Scientist: The target is a chimera of human NHE-RF2 (Na(+)/H(+) exchange regulatory cofactor) and lysophosphatidic acid receptor 2, and the binder is an antibody Fv.

Target: MPRLCRLVRGEQGYGFHLHGEKGRRGQFIRRVEPGSPAEAAALRAGDRLVEVNGVNVEGETHHQVVQRIKAVEGQTRLLVVDQMDSTL

Starting design: VH: QVQLQQSGSELVRPGASVKLSCKASGYTFTGFQIHWVKQRPGQGLEWIGTILTSTGKTYYDEKFKNKATLTVDTSSSTAFMQLSSLTSEDSAVYFCTRVNLGGPDYPPEEYWGQGTLVTVSA VL: QAVVTQESALTTSPGETVTLTCRSSTGAITEYSFVNWVQEKPDHFFTGLIGDTSNRIPGVPARFSGSLIGHKAALTITGAQTEDESVYFCALESGTHWVFGGGTKLTVL

Structure prediction before any mutation:
Amino acid sequence: MPRLCRLVRGEQGYGFHLHGEKGRRGQFIRRVEPGSPAEAAALRAGDRLVEVNGVNVEGETHHQVVQRIKAVEGQTRLLVVDQMDSTL
Amino acid sequence: QVQLQQSGSELVRPGASVKLSCKASGYTFTGFQIHWVKQRPGQGLEWIGTILTSTGKTYYDEKFKNKATLTVDTSSSTAFMQLSSLTSEDSAVYFCTRVNLGGPDYPPEEYWGQGTLVTVSA
Amino acid sequence: QAVVTQESALTTSPGETVTLTCRSSTGAITEYSFVNWVQEKPDHFFTGLIGDTSNRIPGVPARFSGSLIGHKAALTITGAQTEDESVYFCALESGTHWVFGGGTKLTVL
Repeated sequence: MPRLCRLVRGEQGYGFHLHGEKGRRGQFIRRVEPGSPAEAAALRAGDRLVEVNGVNVEGETHHQVVQRIKAVEGQTRLLVVDQMDSTL
Repeated sequence: QVQLQQSGSELVRPGASVKLSCKASGYTFTGFQIHWVKQRPGQGLEWIGTILTSTGKTYYDEKFKNKATLTVDTSSSTAFMQLSSLTSEDSAVYFCTRVNLGGPDYPPEEYWGQGTLVTVSA
Repeated sequence: QAVVTQESALTTSPGETVTLTCRSSTGAITEYSFVNWVQEKPDHFFTGLIGDTSNRIPGVPARFSGSLIGHKAALTITGAQTEDESVYFCALESGTHWVFGGGTKLTVL
């Protein structure tokens, strides 16, 4: 199910990391730092990023997604979906 | 200007306990984790454990979970590590460090204290 | 029970490019791994260099770079300088746990 995660940036940043996977479209949450705004907003490693700040990013590059995250100062809204089958 | 100021050297007897301190300044203490690291003479570094300063939640390497106890005092922006049942194997320099891996919105950061020498002597 | 292995010592000269490596006993270091590099100068003075495998910490000279080479993490110093003579540690993050390498002593002659 899609989840909307609202993150407010702390002094440490948001506390999540992104990556793209070979053969799969879009960006995924690679890591959520313990004790971070990302953790508090229930973002999880393996989540697939669908929207940033209301804009669909499933077809965008890593750099484009990063720019959208930085476009709103001090906060970001991430629409994510659970990756129910995280293939190893 | 981020600084981690550690307490002075300790000379202690086997079987005793010691409590080391790490006073943070130049940032919001509860916004970052504190890690503790051991360095014995002529050897590399060993991660002891991590404390989440906002909640007090701790994570330990298995080797240290019955040796070290990590705590924080947020009112003084100070992290502590208590070492119990000291033996000669506990003689080392102990560091606190603050590590942030970064992210799309924030660069990585890594700051180290100056170290505290603990000497366990009969 | 991972063991992280680094070269024990390397020698280079000013102006040369030198690469230090970091490998794990439990498998390849990949883009999913988290590797930090830290420099130890005399009297236990530690300075972070690289986080998350390749992200240079602000203020670190541009001659330091981090990367993956094959199944190892690498720290490259392009145009080494005499002040780069130090011990360099890598640290591999695994969940909430960290494992340090044994450190590489770099001599610049």

Where is the site?

Colleague: It spans the target's Arg9 to Tyr14 loop, strands carrying His17, His19, Arg30 and Arg31, a loop at Pro34, and a helix bearing Val66 and Ile69. Numbering is sequential along each chain. All structures and binding outcomes here are computed, not measured.

Scientist: The first round changes heavy-chain Asp105 to Asn and Tyr106 to Leu, in CDR-H3. What happens?

Colleague: It comes out far behind in the prediction, with no reliable binding arrangement. Heavy-chain Asp105 originally forms a salt bridge with target Arg9, while Tyr106 lies against target Glu11 to Gly13. Losing either the charge or the ring could matter.

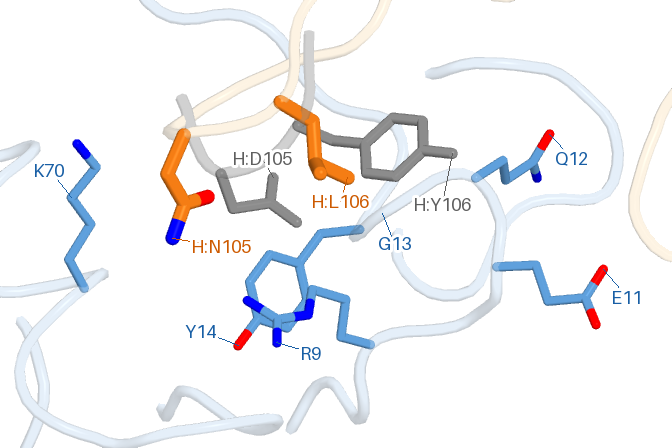
Heavy-chain Asp105 to Asn and Tyr106 to Leu near target Arg9 and Glu11 to Tyr14, with old side chains gray, new ones orange and target residues blue. Only one of the repeated predictions is pictured each time, with dashes for its possible hydrogen bonds; the discussion ignores those that don't recur across predictions.

Scientist: What about heavy-chain Gly31 to Leu in CDR-H1, with light-chain Glu93 to Pro in CDR-L3?

Colleague: A much weaker binder is expected, and its placement is uncertain. The glycine only grazes target Gln12, but the glutamate pairs with target Arg31. Proline cannot make that salt bridge and may distort the loop, though the leucine could also contribute.

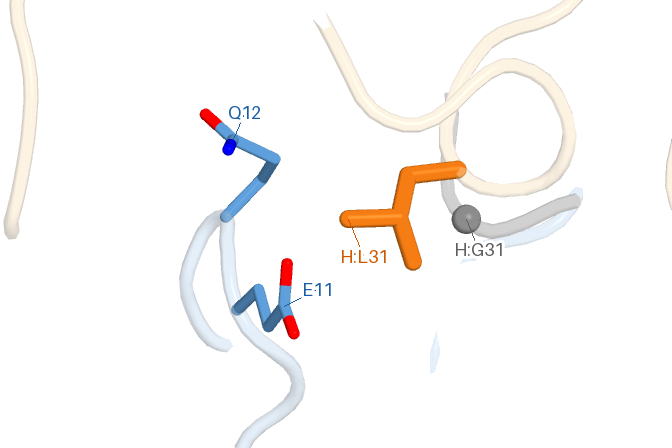
Heavy-chain Gly31 to Leu near target Glu11 and Gln12.

Scientist: And heavy-chain Tyr106 to Arg alone?

Colleague: It comes out ahead in the prediction and becomes the best design so far. Arginine keeps tyrosine's contact with target Gln12 and Gly13 and adds a hydrogen bond to the Glu11 backbone. A long, flexible donor apparently suits this loop, even though heavy-chain Asp105 loses its salt bridge.

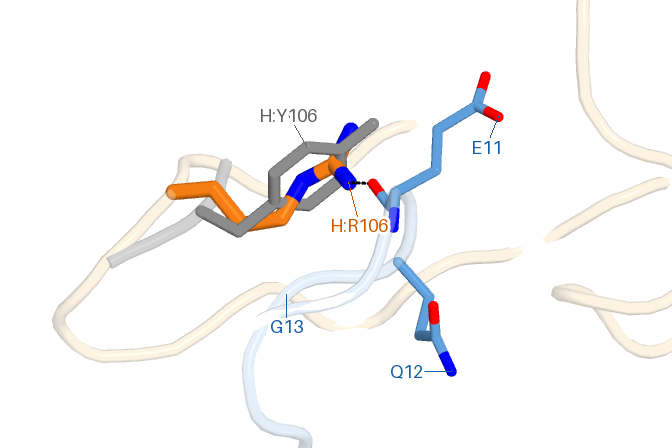
Heavy-chain Tyr106 to Arg beside target Glu11, Gln12 and Gly13.

Scientist: From there, heavy-chain Leu52 to Ile in CDR-H2 and light-chain Thr96 to Tyr in CDR-L3?

Colleague: This is expected to be a stronger binder, so both carry forward. Isoleucine meets target Pro34 as leucine does. Where threonine hardly reaches, tyrosine rests against target Arg31 and Pro34 and hydrogen-bonds to the Val32 backbone. Heavy-chain Gln33 also gains a bond to target Glu33, while light-chain Gly95 loses its bond to Arg31. The ring probably helps, but isn't tested alone.

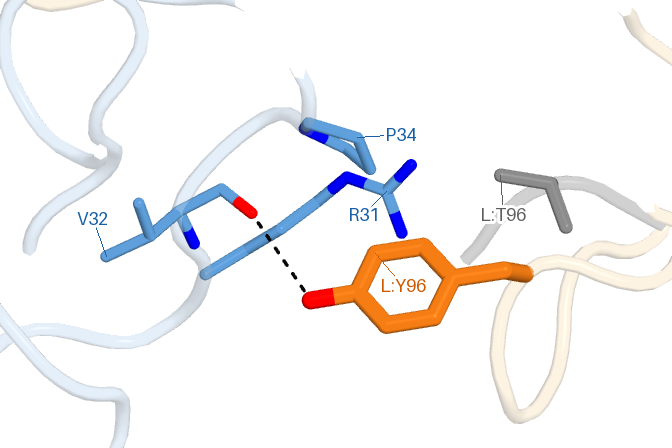
Light-chain Thr96 to Tyr beside target Arg31, Val32 and Pro34.

Scientist: How do heavy-chain Tyr27 to Ala in CDR-H1 and light-chain Tyr32 to Thr in CDR-L1 fare?

Colleague: They fall behind in the prediction. The light-chain tyrosine contacts target His19 and Glu21, whereas threonine merely brushes Arg30. The heavy-chain tyrosine scarcely meets the target, yet nearby residues lose bonds to target Glu11 and Pro34, so it may support its loop.

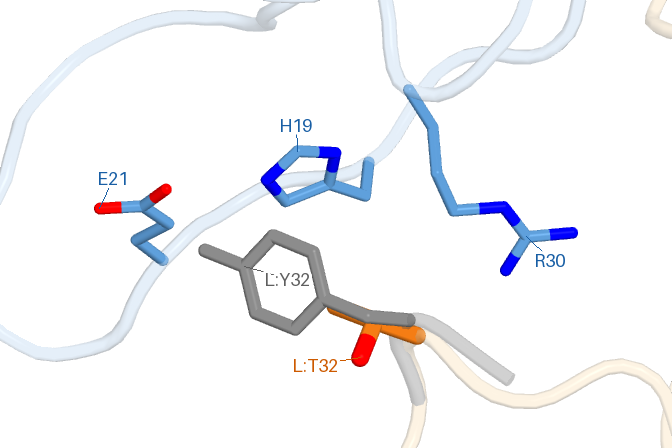
Light-chain Tyr32 to Thr near target His19, Glu21 and Arg30.

Scientist: Heavy-chain Gly31 to Glu, with Leu101 to Phe in CDR-H3?

Colleague: Expect a weaker binder. Glutamate adds hydrogen bonds to the target's Glu11 and Gln12 backbone, and phenylalanine extends leucine's contact with target Arg31 to His17. However, the new acid sits near Glu11's like charge, and heavy-chain Gln33 and Asn100 lose their bonds to the target backbone. Those costs may outweigh the gains.

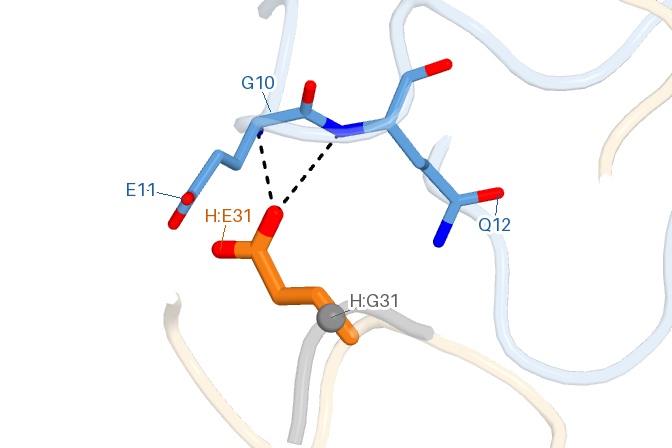
Heavy-chain Gly31 to Glu beside target Gly10, Glu11 and Gln12.

Scientist: What if heavy-chain Ile52 returns to Leu, with Gly102 to Leu in CDR-H3?

Colleague: The prediction puts that far behind, without a dependable complex. Earlier designs tolerate leucine at 52, so suspicion falls on 102. That glycine's backbone hydrogen-bonds to target His17, and there may be no room for a side chain.

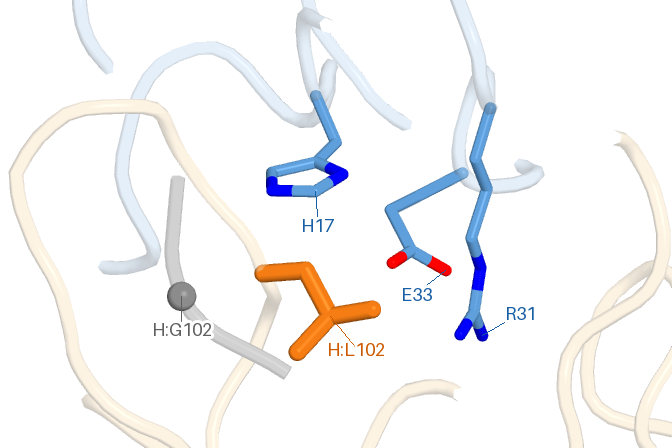
Heavy-chain Gly102 to Leu near target His17, Arg31 and Glu33.

Scientist: Heavy-chain Gly31 to Ser, together with light-chain Tyr96 to Pro?

Colleague: The pair is expected to bind more weakly. Serine, like glycine, stays at the margin. Proline gives up all of tyrosine's contacts with target Arg31, Val32 and Pro34, the likelier cause.

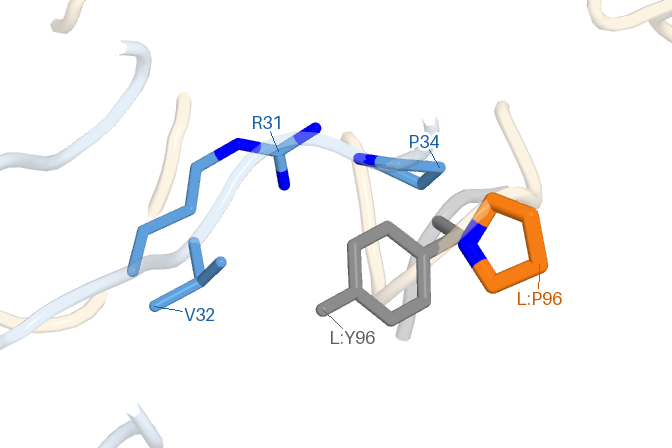
Light-chain Tyr96 to Pro near target Arg31, Val32 and Pro34.

Scientist: How about light-chain Glu31 to Asp in CDR-L1 and Asn55 to Lys in CDR-L2?

Colleague: They come out ahead in the prediction, giving a new best design so far. Position 31 keeps its backbone bond to target Arg30, and neither residue at 55 steadily contacts the target. Light-chain Tyr32 trades its packing against target Glu21 for Arg30, but the contacts don't clearly explain the gain.

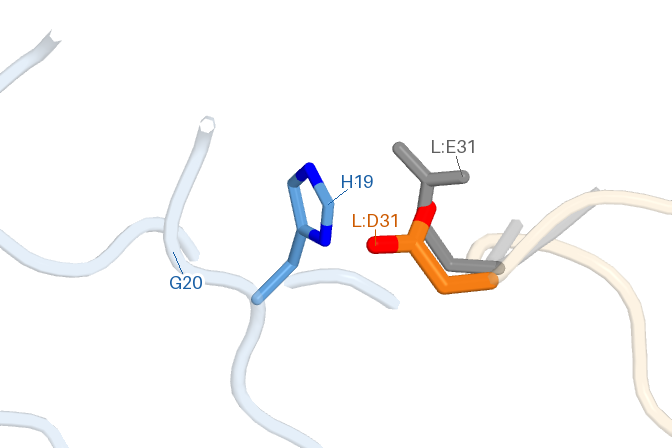
Light-chain Glu31 to Asp near target His19 and Gly20.

Scientist: Then light-chain Asp52 to Ser, in CDR-L2?

Colleague: It is about level in the prediction and isn't adopted. The salt bridge to target Arg30 disappears, leaving only a faint contact with His17. That charge pair seems dispensable, perhaps because water competes for it.

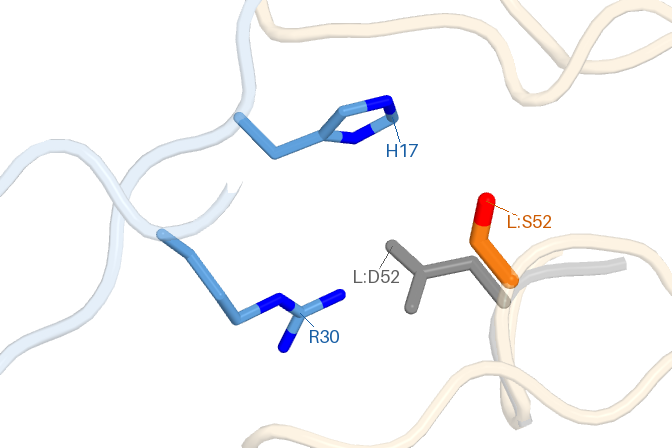
Light-chain Asp52 to Ser near target His17 and Arg30.

Scientist: Light-chain Ser33 to Glu and Phe34 to Tyr, both in CDR-L1?

Colleague: A weaker binder is expected. Position 33 goes from grazing target Arg30 to bonding with it through the backbone. Tyrosine keeps phenylalanine's contacts with target His17, Arg30 and Arg31 and adds a hydrogen bond to His17. These gains leave the decline unexplained, though shedding water from polar groups can be costly.

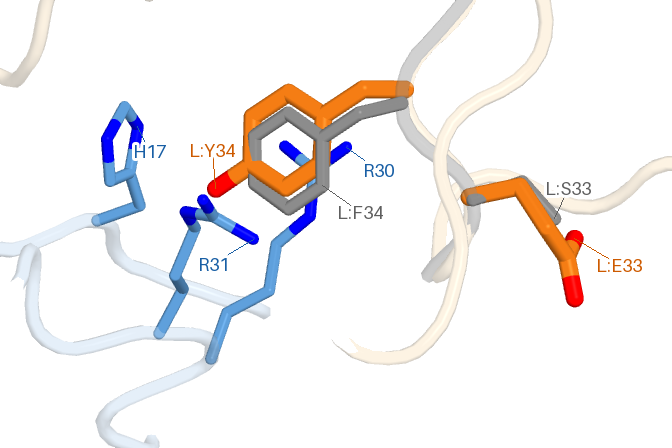
Light-chain Ser33 to Glu and Phe34 to Tyr beside target His17, Arg30 and Arg31.

Scientist: What follows from heavy-chain Gln33 to Asn in CDR-H1, with Arg106 back to Tyr?

Colleague: That design comes out behind in the prediction. Asparagine preserves the bonds to target Glu33 and Pro34, but tyrosine loses the one to the Glu11 backbone. This fits the earlier round favoring arginine alone.

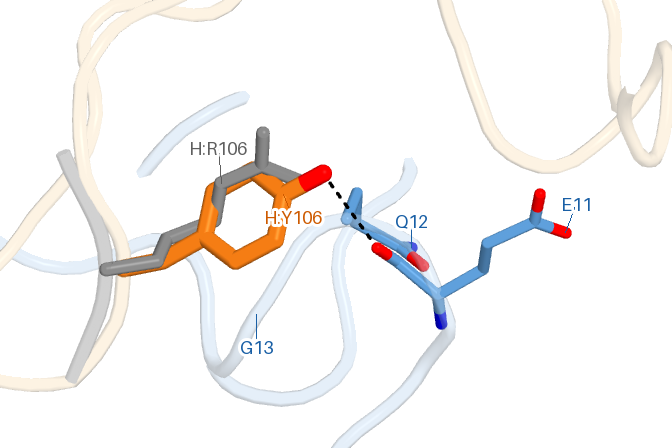
Heavy-chain Arg106 to Tyr beside target Glu11, Gln12 and Gly13.

Scientist: Heavy-chain Tyr27 to Trp and Gly102 to Lys?

Colleague: It is expected to be a far weaker binder, with no trustworthy placement. Tryptophan enlarges a peripheral residue, while lysine puts bulk where glycine bonds to target His17. Crowding at 102 would fit the leucine result too, though neither replacement is isolated.

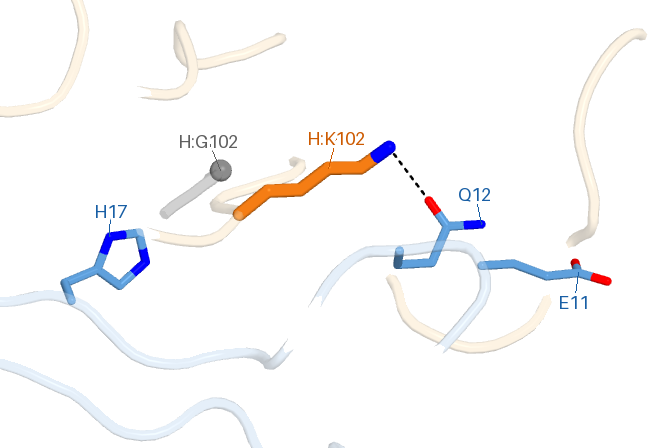
Heavy-chain Gly102 to Lys near target Glu11, Gln12 and His17.

Scientist: And heavy-chain Phe32 to Ser by itself, in CDR-H1?

Colleague: The prediction places it behind. Phenylalanine covers target Glu11 and Gln12, while serine scarcely reaches Gln12. Other residues gain bonds to Gln12, but backbone bonds involving target Glu11 and Pro34 vanish, suggesting the ring also positions its loop.

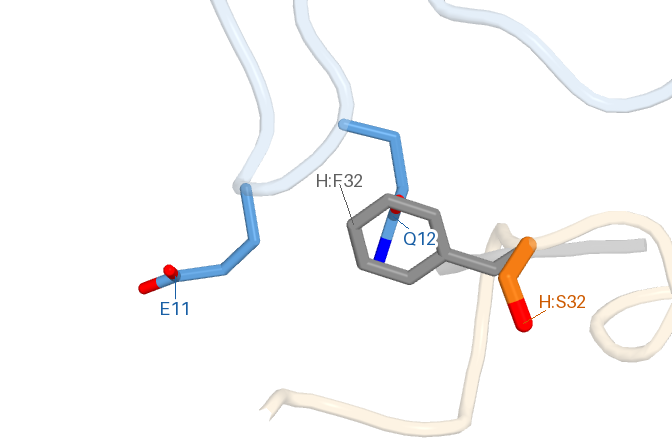
Heavy-chain Phe32 to Ser near target Glu11 and Gln12.

Scientist: Heavy-chain Tyr27 to Leu, with Tyr59 to Arg in CDR-H2?

Colleague: Weaker binding is expected. Position 27 remains peripheral, but arginine abandons Tyr59's contact with target Pro34, and heavy-chain Gln33 loses its bond there. Proline's nonpolar ring plausibly prefers an aromatic neighbor.

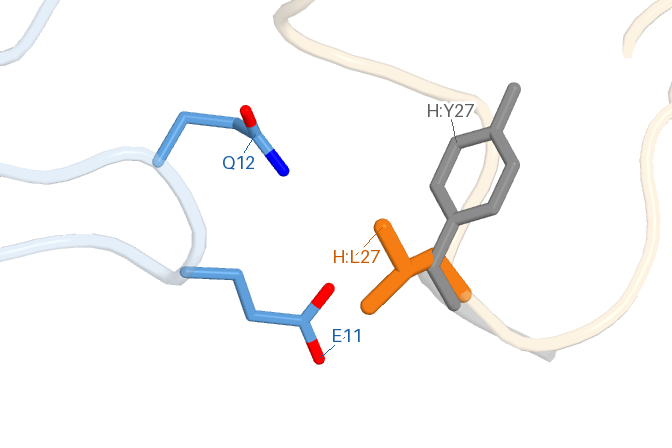
Heavy-chain Tyr27 to Leu near target Glu11 and Gln12.

Scientist: What of heavy-chain Thr28 to His in CDR-H1 and light-chain Asp52 to Glu?

Colleague: They come out behind in the prediction. Histidine keeps the backbone bond to target Glu11 but loses threonine's side-chain bond. The longer glutamate retains the salt bridge to target Arg30 and reaches His17, possibly displacing heavy-chain Gly102, whose bond to His17 disappears.

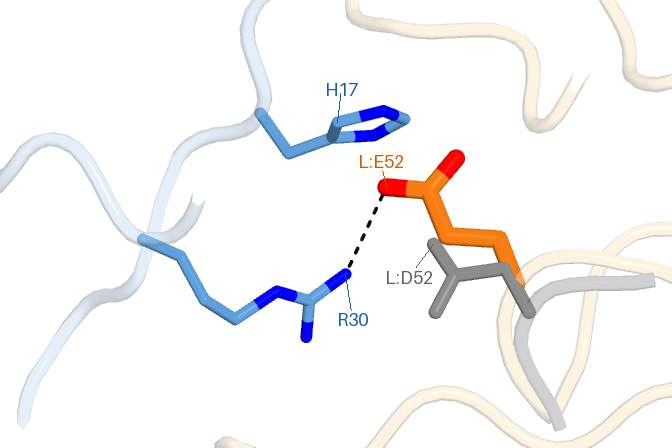
Light-chain Asp52 to Glu beside target His17 and Arg30.

Scientist: Heavy-chain Tyr27 to Asn and Ile52 to Met?

Colleague: This is expected to be a weaker binder. Neither new residue holds a steady contact, so isoleucine's fit against target Pro34 is lost, and CDR-H1 loosens around target Glu11. Flexible methionine may settle less readily than a branched side chain.

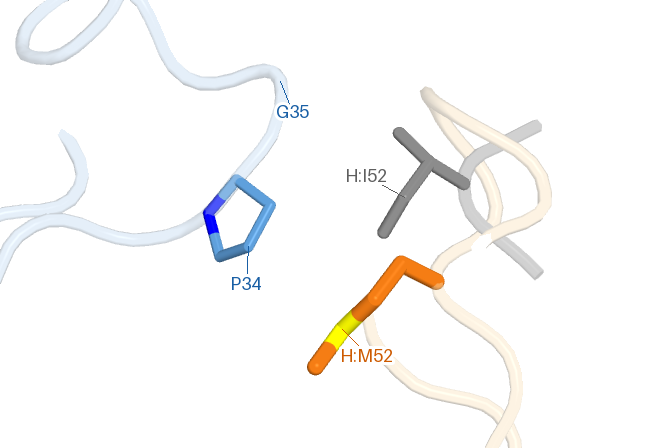
Heavy-chain Ile52 to Met near target Pro34 and Gly35.

Scientist: Which design is best overall?

Colleague: The one combining heavy-chain Leu52 to Ile and Tyr106 to Arg with light-chain Glu31 to Asp, Asn55 to Lys and Thr96 to Tyr. It comes out far ahead of the start in the prediction, with a confidently modelled interface.

Final design: VH: QVQLQQSGSELVRPGASVKLSCKASGYTFTGFQIHWVKQRPGQGLEWIGTIITSTGKTYYDEKFKNKATLTVDTSSSTAFMQLSSLTSEDSAVYFCTRVNLGGPDRPPEEYWGQGTLVTVSA VL: QAVVTQESALTTSPGETVTLTCRSSTGAITDYSFVNWVQEKPDHFFTGLIGDTSKRIPGVPARFSGSLIGHKAALTITGAQTEDESVYFCALESGYHWVFGGGTKLTVL

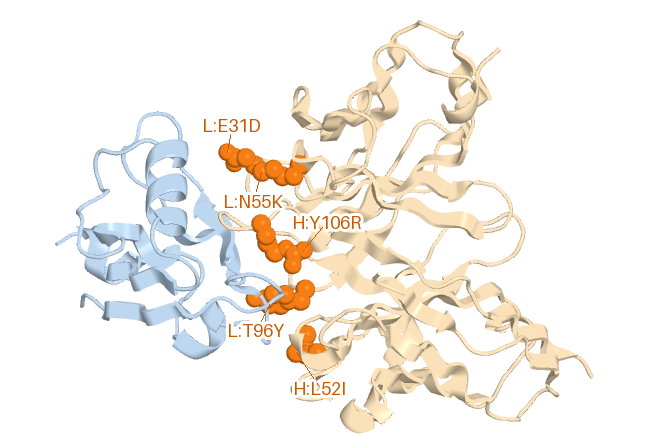
The whole final complex, with the target pale blue, the binder pale orange and side chains differing from the start as orange spheres.

Scientist: So what does this target want from a binder?

Colleague: Along the target's Glu11 loop, the predictions favor a long donor at heavy-chain 106 and an aromatic at heavy-chain 32, supported by Thr28 and Asp105. Around target Pro34, they favor a branched nonpolar residue at heavy-chain 52 and tyrosines at heavy-chain 59 and light-chain 96. Light-chain Tyr32, Phe34 and Glu93 meet the target's histidines and arginines, while heavy-chain Pro104 rests against target Phe16, Val66 and Ile69.

Mostly from paired replacements, the predictions argue against bulk at heavy-chain Gly102, an acid beside target Glu11, proline at light-chain 93 or 96, and replacing heavy-chain Tyr27. They also caution against adding contacts at the expense of existing backbone hydrogen bonds.